# Side-chain replacements in a minibinder against a MarR family regulator

The target was a bacterial MarR family transcriptional regulator.

Target sequence: MAQIDTVAAVRRFNRFYTRAIGVLERSYMGGPYTLAENRVLYEIAHGAGVTPSAIAQALDLDAGYLSRMLGRLERDGLVARARSPSDGRSVTLNLTPQGEAFFASLNARTVERVEAMIGDLSSPQKAELAGALDTAQALLAPQAAKPPIVLRPHAVGDMGWVTERHGVFYGQAYGWAPKIEAVTARICADFLDNFDPDWERCWIAERGGERVGSVFMVRESEGVARLRLLLLEPSARGEGLGKRLVDECIAFAREKGYREIVLWTHEVLTAARAIYAAAGFQLVDNYVHDDFGKPEVSETWRLRL

Starting binder sequence: MKKMTNEELYELMDEYLDIETPEEFIKFLDKFENATDDQLQDFVQFLMFLQEDEMTKIFKEFMKNR

Predicted complex (target, then binder):
């Protein structure tokens, strides 16, 4: 019986947002034109040489109604008509310099309205809102630009995320749960307890406020760094994120003056092994263990800096 | 005679945001008795802006039969 009614949810948001951004408060925002007239102005501003018939079709407008709106916009000095040089029967529409100035001022007022609406939100709340909007856009218009993946240092809660993701991924894919989760939790706890920011770093990769990857560099011994816990979410694979994270580790190790980077992985982890090989790491040792509940071939890889 | 002002039209647009069902909307149509043809078309554009397909069809039929 309980079903998600997505149509109702979208309708509720549309109705809420229309009121919240003040679209119906045109007299208070200083705009003298109706919603329909502003939509026509938008089409002219963004369609070089657009025709009245193209606007009517795009907005599903009655031709007589559009003609009256265009007449008003022309009388007010915002829009100009010209005959098309390539088709002498068609009329093209453009904003005048006065129309361009008006449209720019309307955009500036819109930005002010949005800033006022969100101004009482904390920085974490603004990030949460932006992430939610990015998620909605990705679902509704998947060809739209994806938010970029950005890298940040670790913060409170990230070690829990790293632990959960390792347990779930490797437990499901390889049957290594619960032991891989326990091992990861210990590594994360030790990292936090012994963290030296002069020599160690954790990179968290985010897209639109959602964590999509991580990697750690810890100091193994004098001159030796260890790369640990490389993780990519499936949604972020195939975009070069793994290479980017390993490259960050290498650049950091060189900057700090390490002589080499070592890492521990497993033979069955073919995607990770490919990333390390491409970065110049070489397999230098292997060993069979069953600490995750069945025999697995573990591997030590090394990059000399 | 007693034509609807544009301010009154925008008040109806705001009131519409609280209307949830086609049955409520049909009763709401009486409020457009004094709207001009251009004001009725402004309201259609508002409904289309909200992507309210069913209400848009109802309102267009109201306009045709008015």
């Amino acid at each position: 019986m309980a079903q998600i009614d997505t149509v109702a949810a979208v309708r509720r948001f549309n109705r809420f947002y229309t009121r919240a951004i003040g679209v119906l408060e045109r007299s208070y925002m200083g705009g003298p034109y109706t919603l329909a007239e502003n939509r026509v102005l938008y089409e002219i501003a963004h369609g070089a040489g657009v025709t009245p018939s193209a606007i009517a079709q795009a907005l599903d407008l009655d031709a007589g109604y559009l003609s009256r709106m265009l007449g008003r916009l022309e009388r007010d000095g915002l829009v100009a008509r010209a005959r098309s040089p390539s088709d002498g029967r068609s009329v093209t529409l453009n904003l005048t310099p006065q129309g361009e100035a008006f449209f720019a001022s309307l955009n500036a007022r819109t930005v002010e309205r949005v800033e006022a609406m969100i101004g009482d939100l904390s920085s974490p709340q603004k990030a949460e809102l932006a992430g939610a909007l990015d998620t909605a856009q990705a679902l509704l218009a998947p060809q739209a630009a994806k938010p970029p993946i950005v890298l940040r240092p670790h913060a409170v809660g990230d070690m829990g995320w790293v632990t959960e993701r390792h347990g779930v991924f490797y437990g499901q894919a390889y049957g290594w749960a619960p032991k891989i989760e326990a091992v990861t939790a210990r590594i994360c706890a030790d990292f936090l307890d012994n963290f030296d920011p002069d020599w160690e770093r954790c990179w968290i990769a985010e897209r639109g406020g959602e964590r999509v990857g991580s990697v750690f560099m810890v100091r193994e011994s004098e001159g030796v760094a260890r790369l640990r816990l490389l993780l990519l979410e499936p949604s972020a694979r195939g975009e070069g994120l793994g290479k980017r994270l390993v490259d960050e580790c290498i650049a950091f190790a060189r900057e700090k003056g390490y002589r080499e980077i070592v890492l521990w992985t497993h033979e069955v982890l073919t995607a990770a092994r490919a990333i390390y090989a491409a970065a110049g790491f070489q397999l230098v040792d292997n060993y069979v263990h069953d600490d995750f509940g069945k025999p697995e071939v573990s591997e030590t890889w090394r990059l000399r800096l | 005679m007693k034509k609807m002002t544009n301010e009154e039209l925008y008040e109806l647009m705001d009131e519409y945001l609280d209307i949830e069902t086609p049955e409520e909307f049909i009763k709401f149509l009486d409020k457009f008795e004094n709207a001009t043809d251009d004001q009725l078309q402004d309201f259609v554009q508002f409904l289309m802006f909200l992507q309210e397909d069913e209400m848009t069809k109802i309102f267009k039929e109201f306009m045709k039969n008015r």

All structures and outcomes described here were computed, and none was measured in an assay.

## Binder helices 1 and 3 and the loop after helix 1

The F49→L design looked, in prediction, like a better binder than the starting sequence and became the working design. In binder helix 3, phenylalanine had rested against target L35, whereas leucine only grazed target V23, L35 and R39. These light contacts did not readily explain the gain.

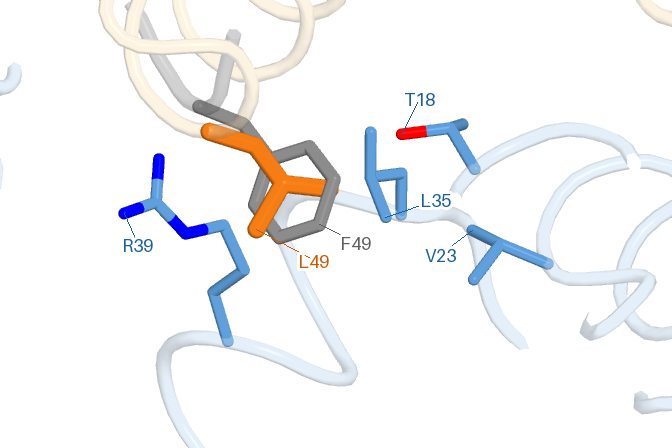
F49→L near target T18, V23, L35 and R39, with the old side chain in gray, the new one in orange and target residues in blue. Dashes in these pictures mark polar contacts in a single prediction; the discussion ignores those that don't recur across predictions.

For E7→W, in helix 1, the prediction was a far worse binder. The glutamate had made no steady contact with the target, yet with tryptophan the complex could not be modelled reliably. Added bulk or lost negative charge may have been responsible, and E7 was retained.

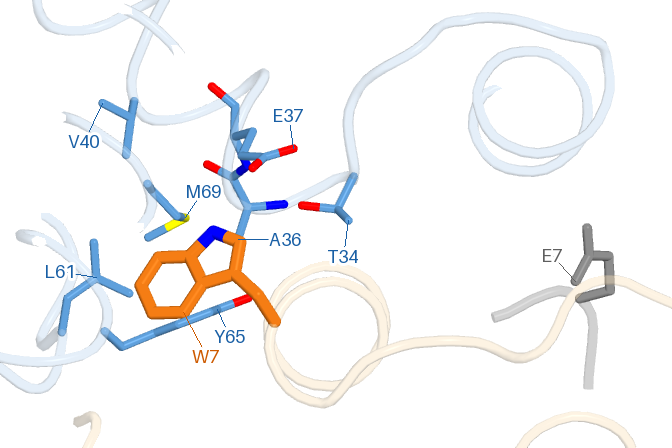
E7→W laid onto the earlier design's pose, near target T34, A36, E37 and Y65.

Introduced together, E20→Y/Q41→R improved predicted binding, and both were carried forward. Loop residue E20 had only brushed target R11 and R15; tyrosine packed against R15 and formed a backbone hydrogen bond to R11. In helix 3, arginine preserved the glutamine's contact with target Y65 and added a salt bridge to target D62, despite the nearby positive charge of target R68. Neither replacement could be credited alone.

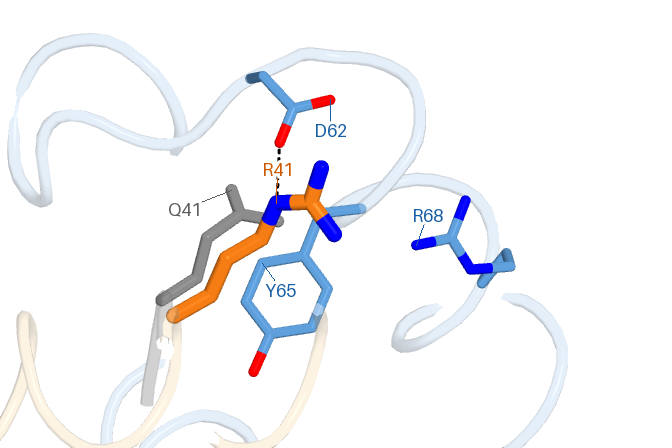
Q41→R with target D62, Y65 and R68.

## The nonpolar face of helix 3

The L50→V design appeared neither better nor worse in predicted binding than the working design, and leucine stayed. Valine kept the backbone hydrogen bond to target N14 but gave up packing against target N14 and T18, suggesting that this packing contributed little.

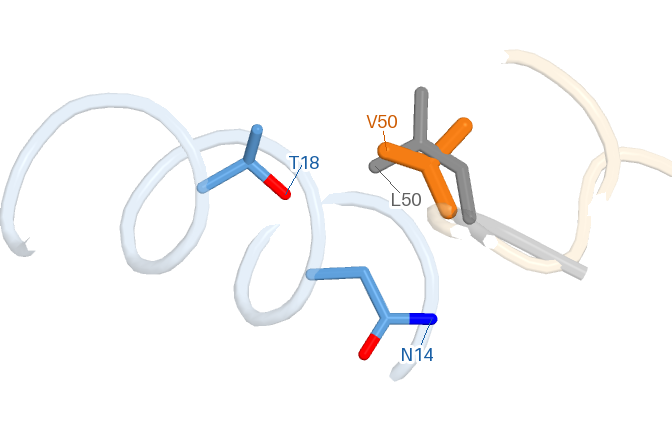
L50→V with target N14 and T18.

With F46→D, the expected result was a far worse binder, and the replacement was dropped. Phenylalanine had lain against target L24 and L35, while the aspartate design found no dependable placement. Burying a carboxylate beside these leucines would probably be costly.

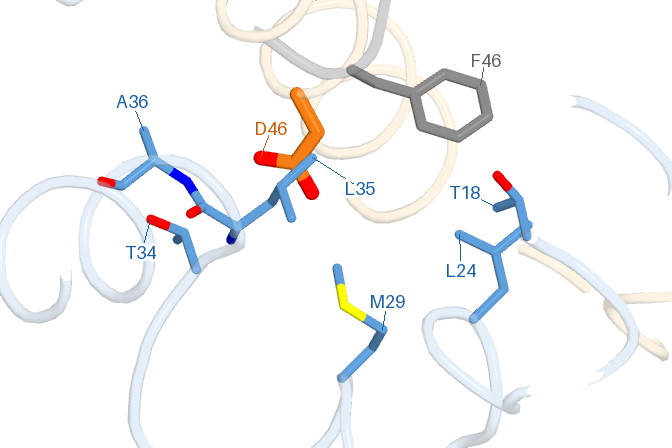
F46→D laid onto the earlier design's pose, near target T18, L24, M29 and L35.

At the same position, F46→L was an improvement for modelled binding and entered the working design. Leucine kept the contact with target L35 but not L24. Binder Y10 exchanged packing against target M29 for T34 and gained a hydrogen bond to the target L35 backbone, while binder Q45 also met L35. A smaller, still nonpolar side chain may have let these neighbours settle closer.

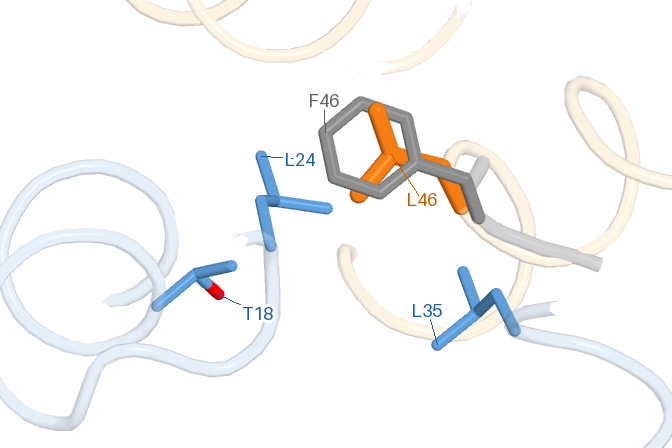
F46→L with target T18, L24 and L35.

## The target's arginine-rich helix and the surface around T34

The E52→M design looked far worse in prediction than the working design and was set aside. This loop glutamate had formed salt bridges with target R11 and R15, whereas methionine merely leaned against R11. Charge pairing therefore seemed important, although binder Y10 and Y20 also lost contacts.

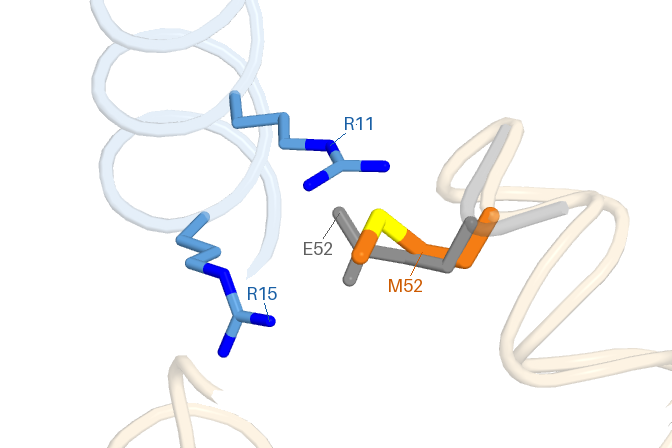
E52→M with target R11 and R15.

For L17→S/L46→I, the computed outcome was a much poorer binder, and neither was kept. In helix 1, serine made a backbone hydrogen bond to target R15 but lacked leucine's packing against target R15 and R19. Isoleucine at position 46 reached target L24 as well as L35, while binder M13 lost contact with L24 and binder Y10 shifted toward target M29 and G30. Either replacement could have caused the decline.

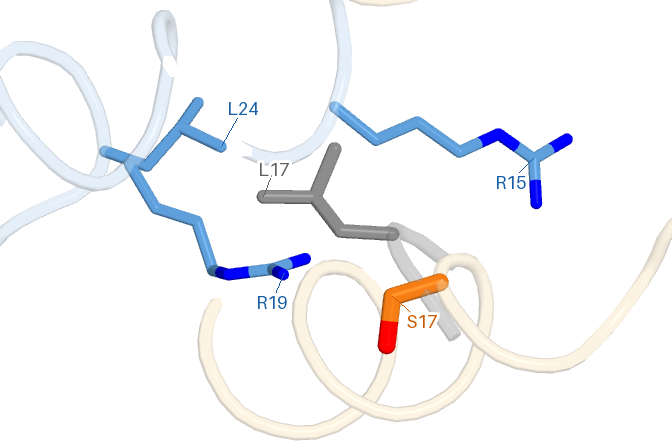
L17→S with target R15, R19 and L24.

Placed in helix 3, D42→Q was a setback for predicted binding and was not adopted. Aspartate had hydrogen-bonded to the backbone of target L35 and A36; glutamine only packed against target T34. A short carboxylate was plausibly better suited to accepting bonds from those backbone amides.

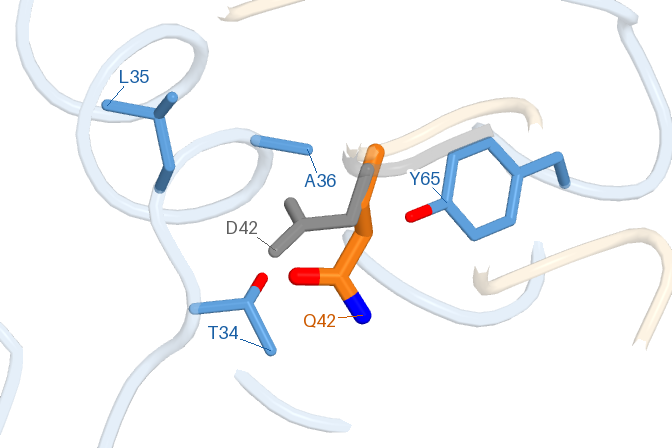
D42→Q with target T34, L35, A36 and Y65.

The Y20→L design was modelled as a far worse binder than the working design, so tyrosine remained. It had lain against target R12 and R15, with a backbone hydrogen bond to target R11. Leucine yielded no reliable complex, leaving its contacts unknown.

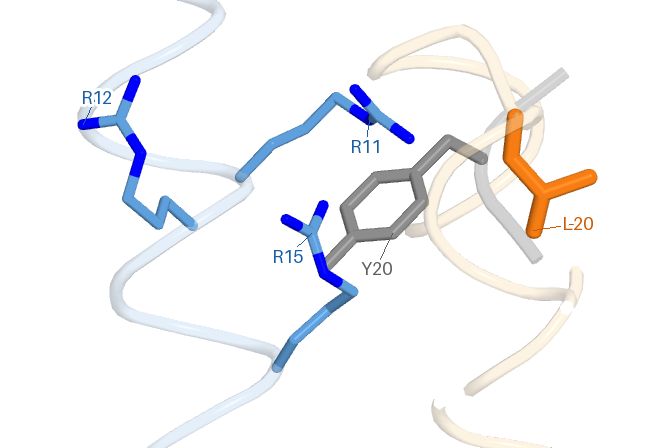
Y20→L with target R11, R12 and R15.

For L17→R/R41→F, the prediction was much weaker binding, and both were discarded. Arginine at position 17 retained packing against target R15 and R19 and added hydrogen bonds to R15, but brought a positive charge close to R19. Phenylalanine at position 41 touched target D62 and Y65 without the former salt bridge. Repulsion and lost charge pairing were both plausible causes and could not be separated.

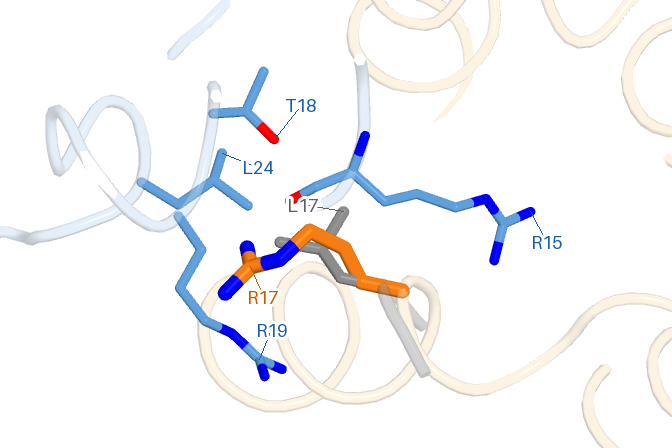
L17→R with target R15, T18, R19 and L24.

Introduced into the loop, Y20→F was a large setback for predicted binding and was rejected. Where tyrosine had engaged target R11, R12 and R15, the phenylalanine design could not be positioned with confidence. Together with the leucine result, this pointed to a role for the hydroxyl group, though the modelled contacts did not reveal one.

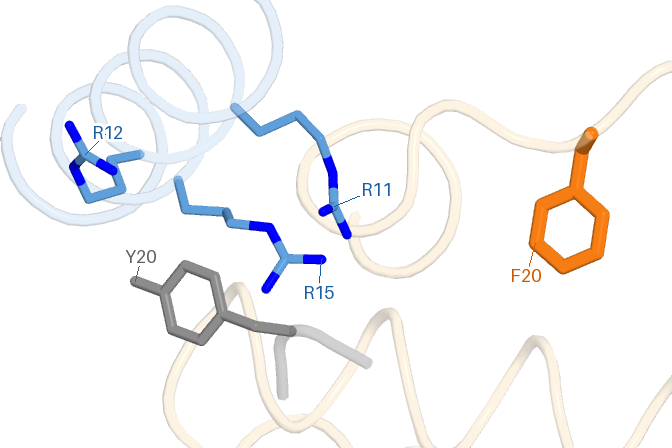
Y20→F laid onto the earlier design's pose, with target R11, R12 and R15.

## The middle of helix 3 and the loop beside target R15

The V44→K design looked like a better binder in prediction and became the working design. Valine, in helix 3, had lacked a steady target partner. The longer, positively charged lysine reached target loop residue D60, forming a salt bridge and a hydrogen bond to its backbone, which probably accounted for the gain.

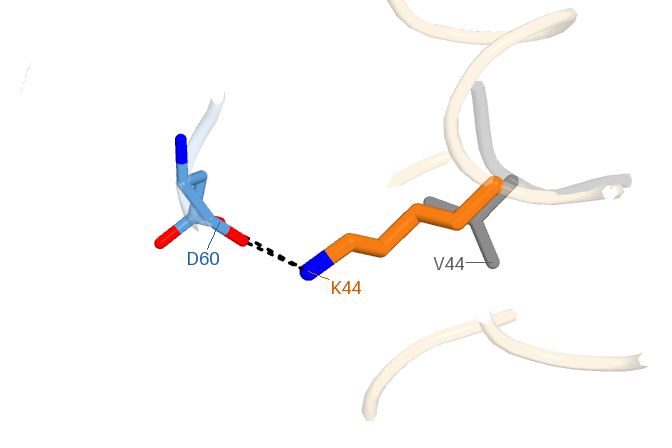
V44→K with target D60.

For I19→L, the expected effect on binding was neutral, and isoleucine was kept. Both loop residues hydrogen-bonded to target R15 through the backbone, an interaction apparently indifferent to this change in branching. Binder Y16 lost its packing against R15 at no evident cost.

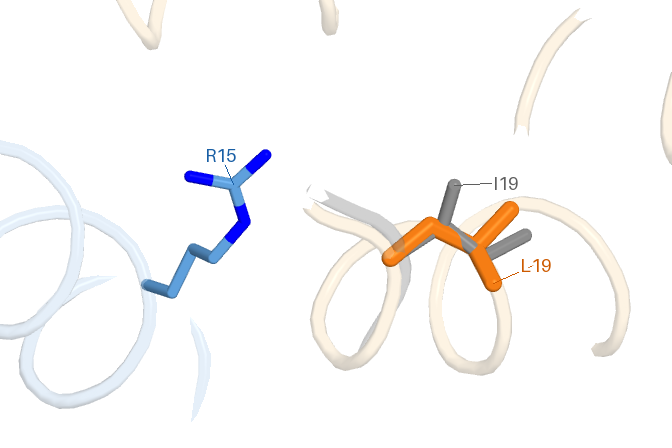
I19→L with target R15.

Applied to the working design, the reversal L46→F was a large setback for computed binding, so leucine stayed. Phenylalanine added target L24 to the contact with L35, but binder Y10 stopped packing against both, and binder D42 lost target T34. As in the earlier comparison, the ring seemed to gain its own contact at its neighbours' expense.

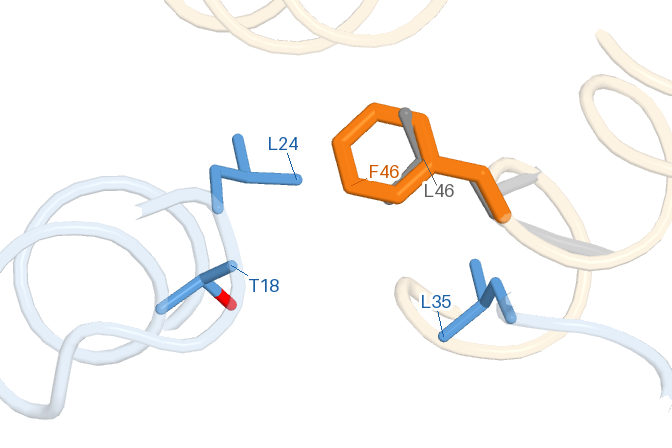
L46→F with target T18, L24 and L35.

The D42→E design appeared, in prediction, to be a worse binder than the working design and was not retained. Glutamate preserved the hydrogen bonds to the target L35 and A36 backbone, added others to target T34 and Y65, and packed more extensively. Those contacts did not explain the decline, although binder Y10 lost its packing against target L35.

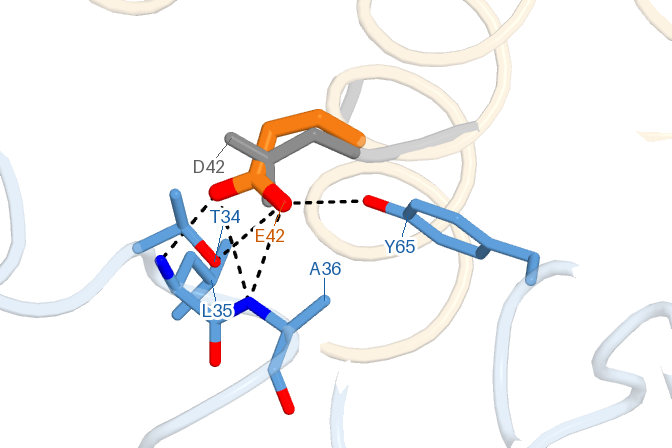
D42→E with target T34, L35, A36 and Y65.

## The interface as a whole

The best design carried E20→Y/Q41→R/V44→K/F46→L/F49→L. It was predicted to bind far better than the starting sequence, with a confidently modelled interface.

Final binder sequence: MKKMTNEELYELMDEYLDIYTPEEFIKFLDKFENATDDQLRDFKQLLMLLQEDEMTKIFKEFMKNR

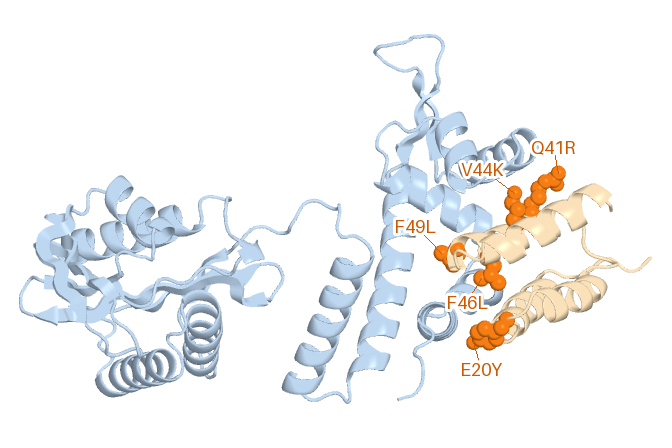
The final complex, with the target in pale blue, the binder in pale orange and side chains that differ from the start as orange spheres.

Along target R11, R12, R15 and R19, the predictions favored acidic partners and close packing, notably glutamate at binder position 52 and specifically tyrosine at 20. Binder D14 and D18 also paired with R19 but were never varied, and L17 was replaced only alongside other residues. Opposite target D60 and D62, the predictions favored positive charge: lysine at 44 and, less certainly, arginine at 41. Around target L35, they favored leucine at binder positions 46 and 49, with a short aspartate at 42 bonding to the target backbone.

The predictions argued against aspartate or phenylalanine at 46, longer side chains at 42, leucine or phenylalanine at 20, loss of charge at 52 and tryptophan at 7. Positions 19 and 50 tolerated conservative replacements. Overall, the favored side chains matched the local charge of the target and appeared to leave room for their neighbours' contacts.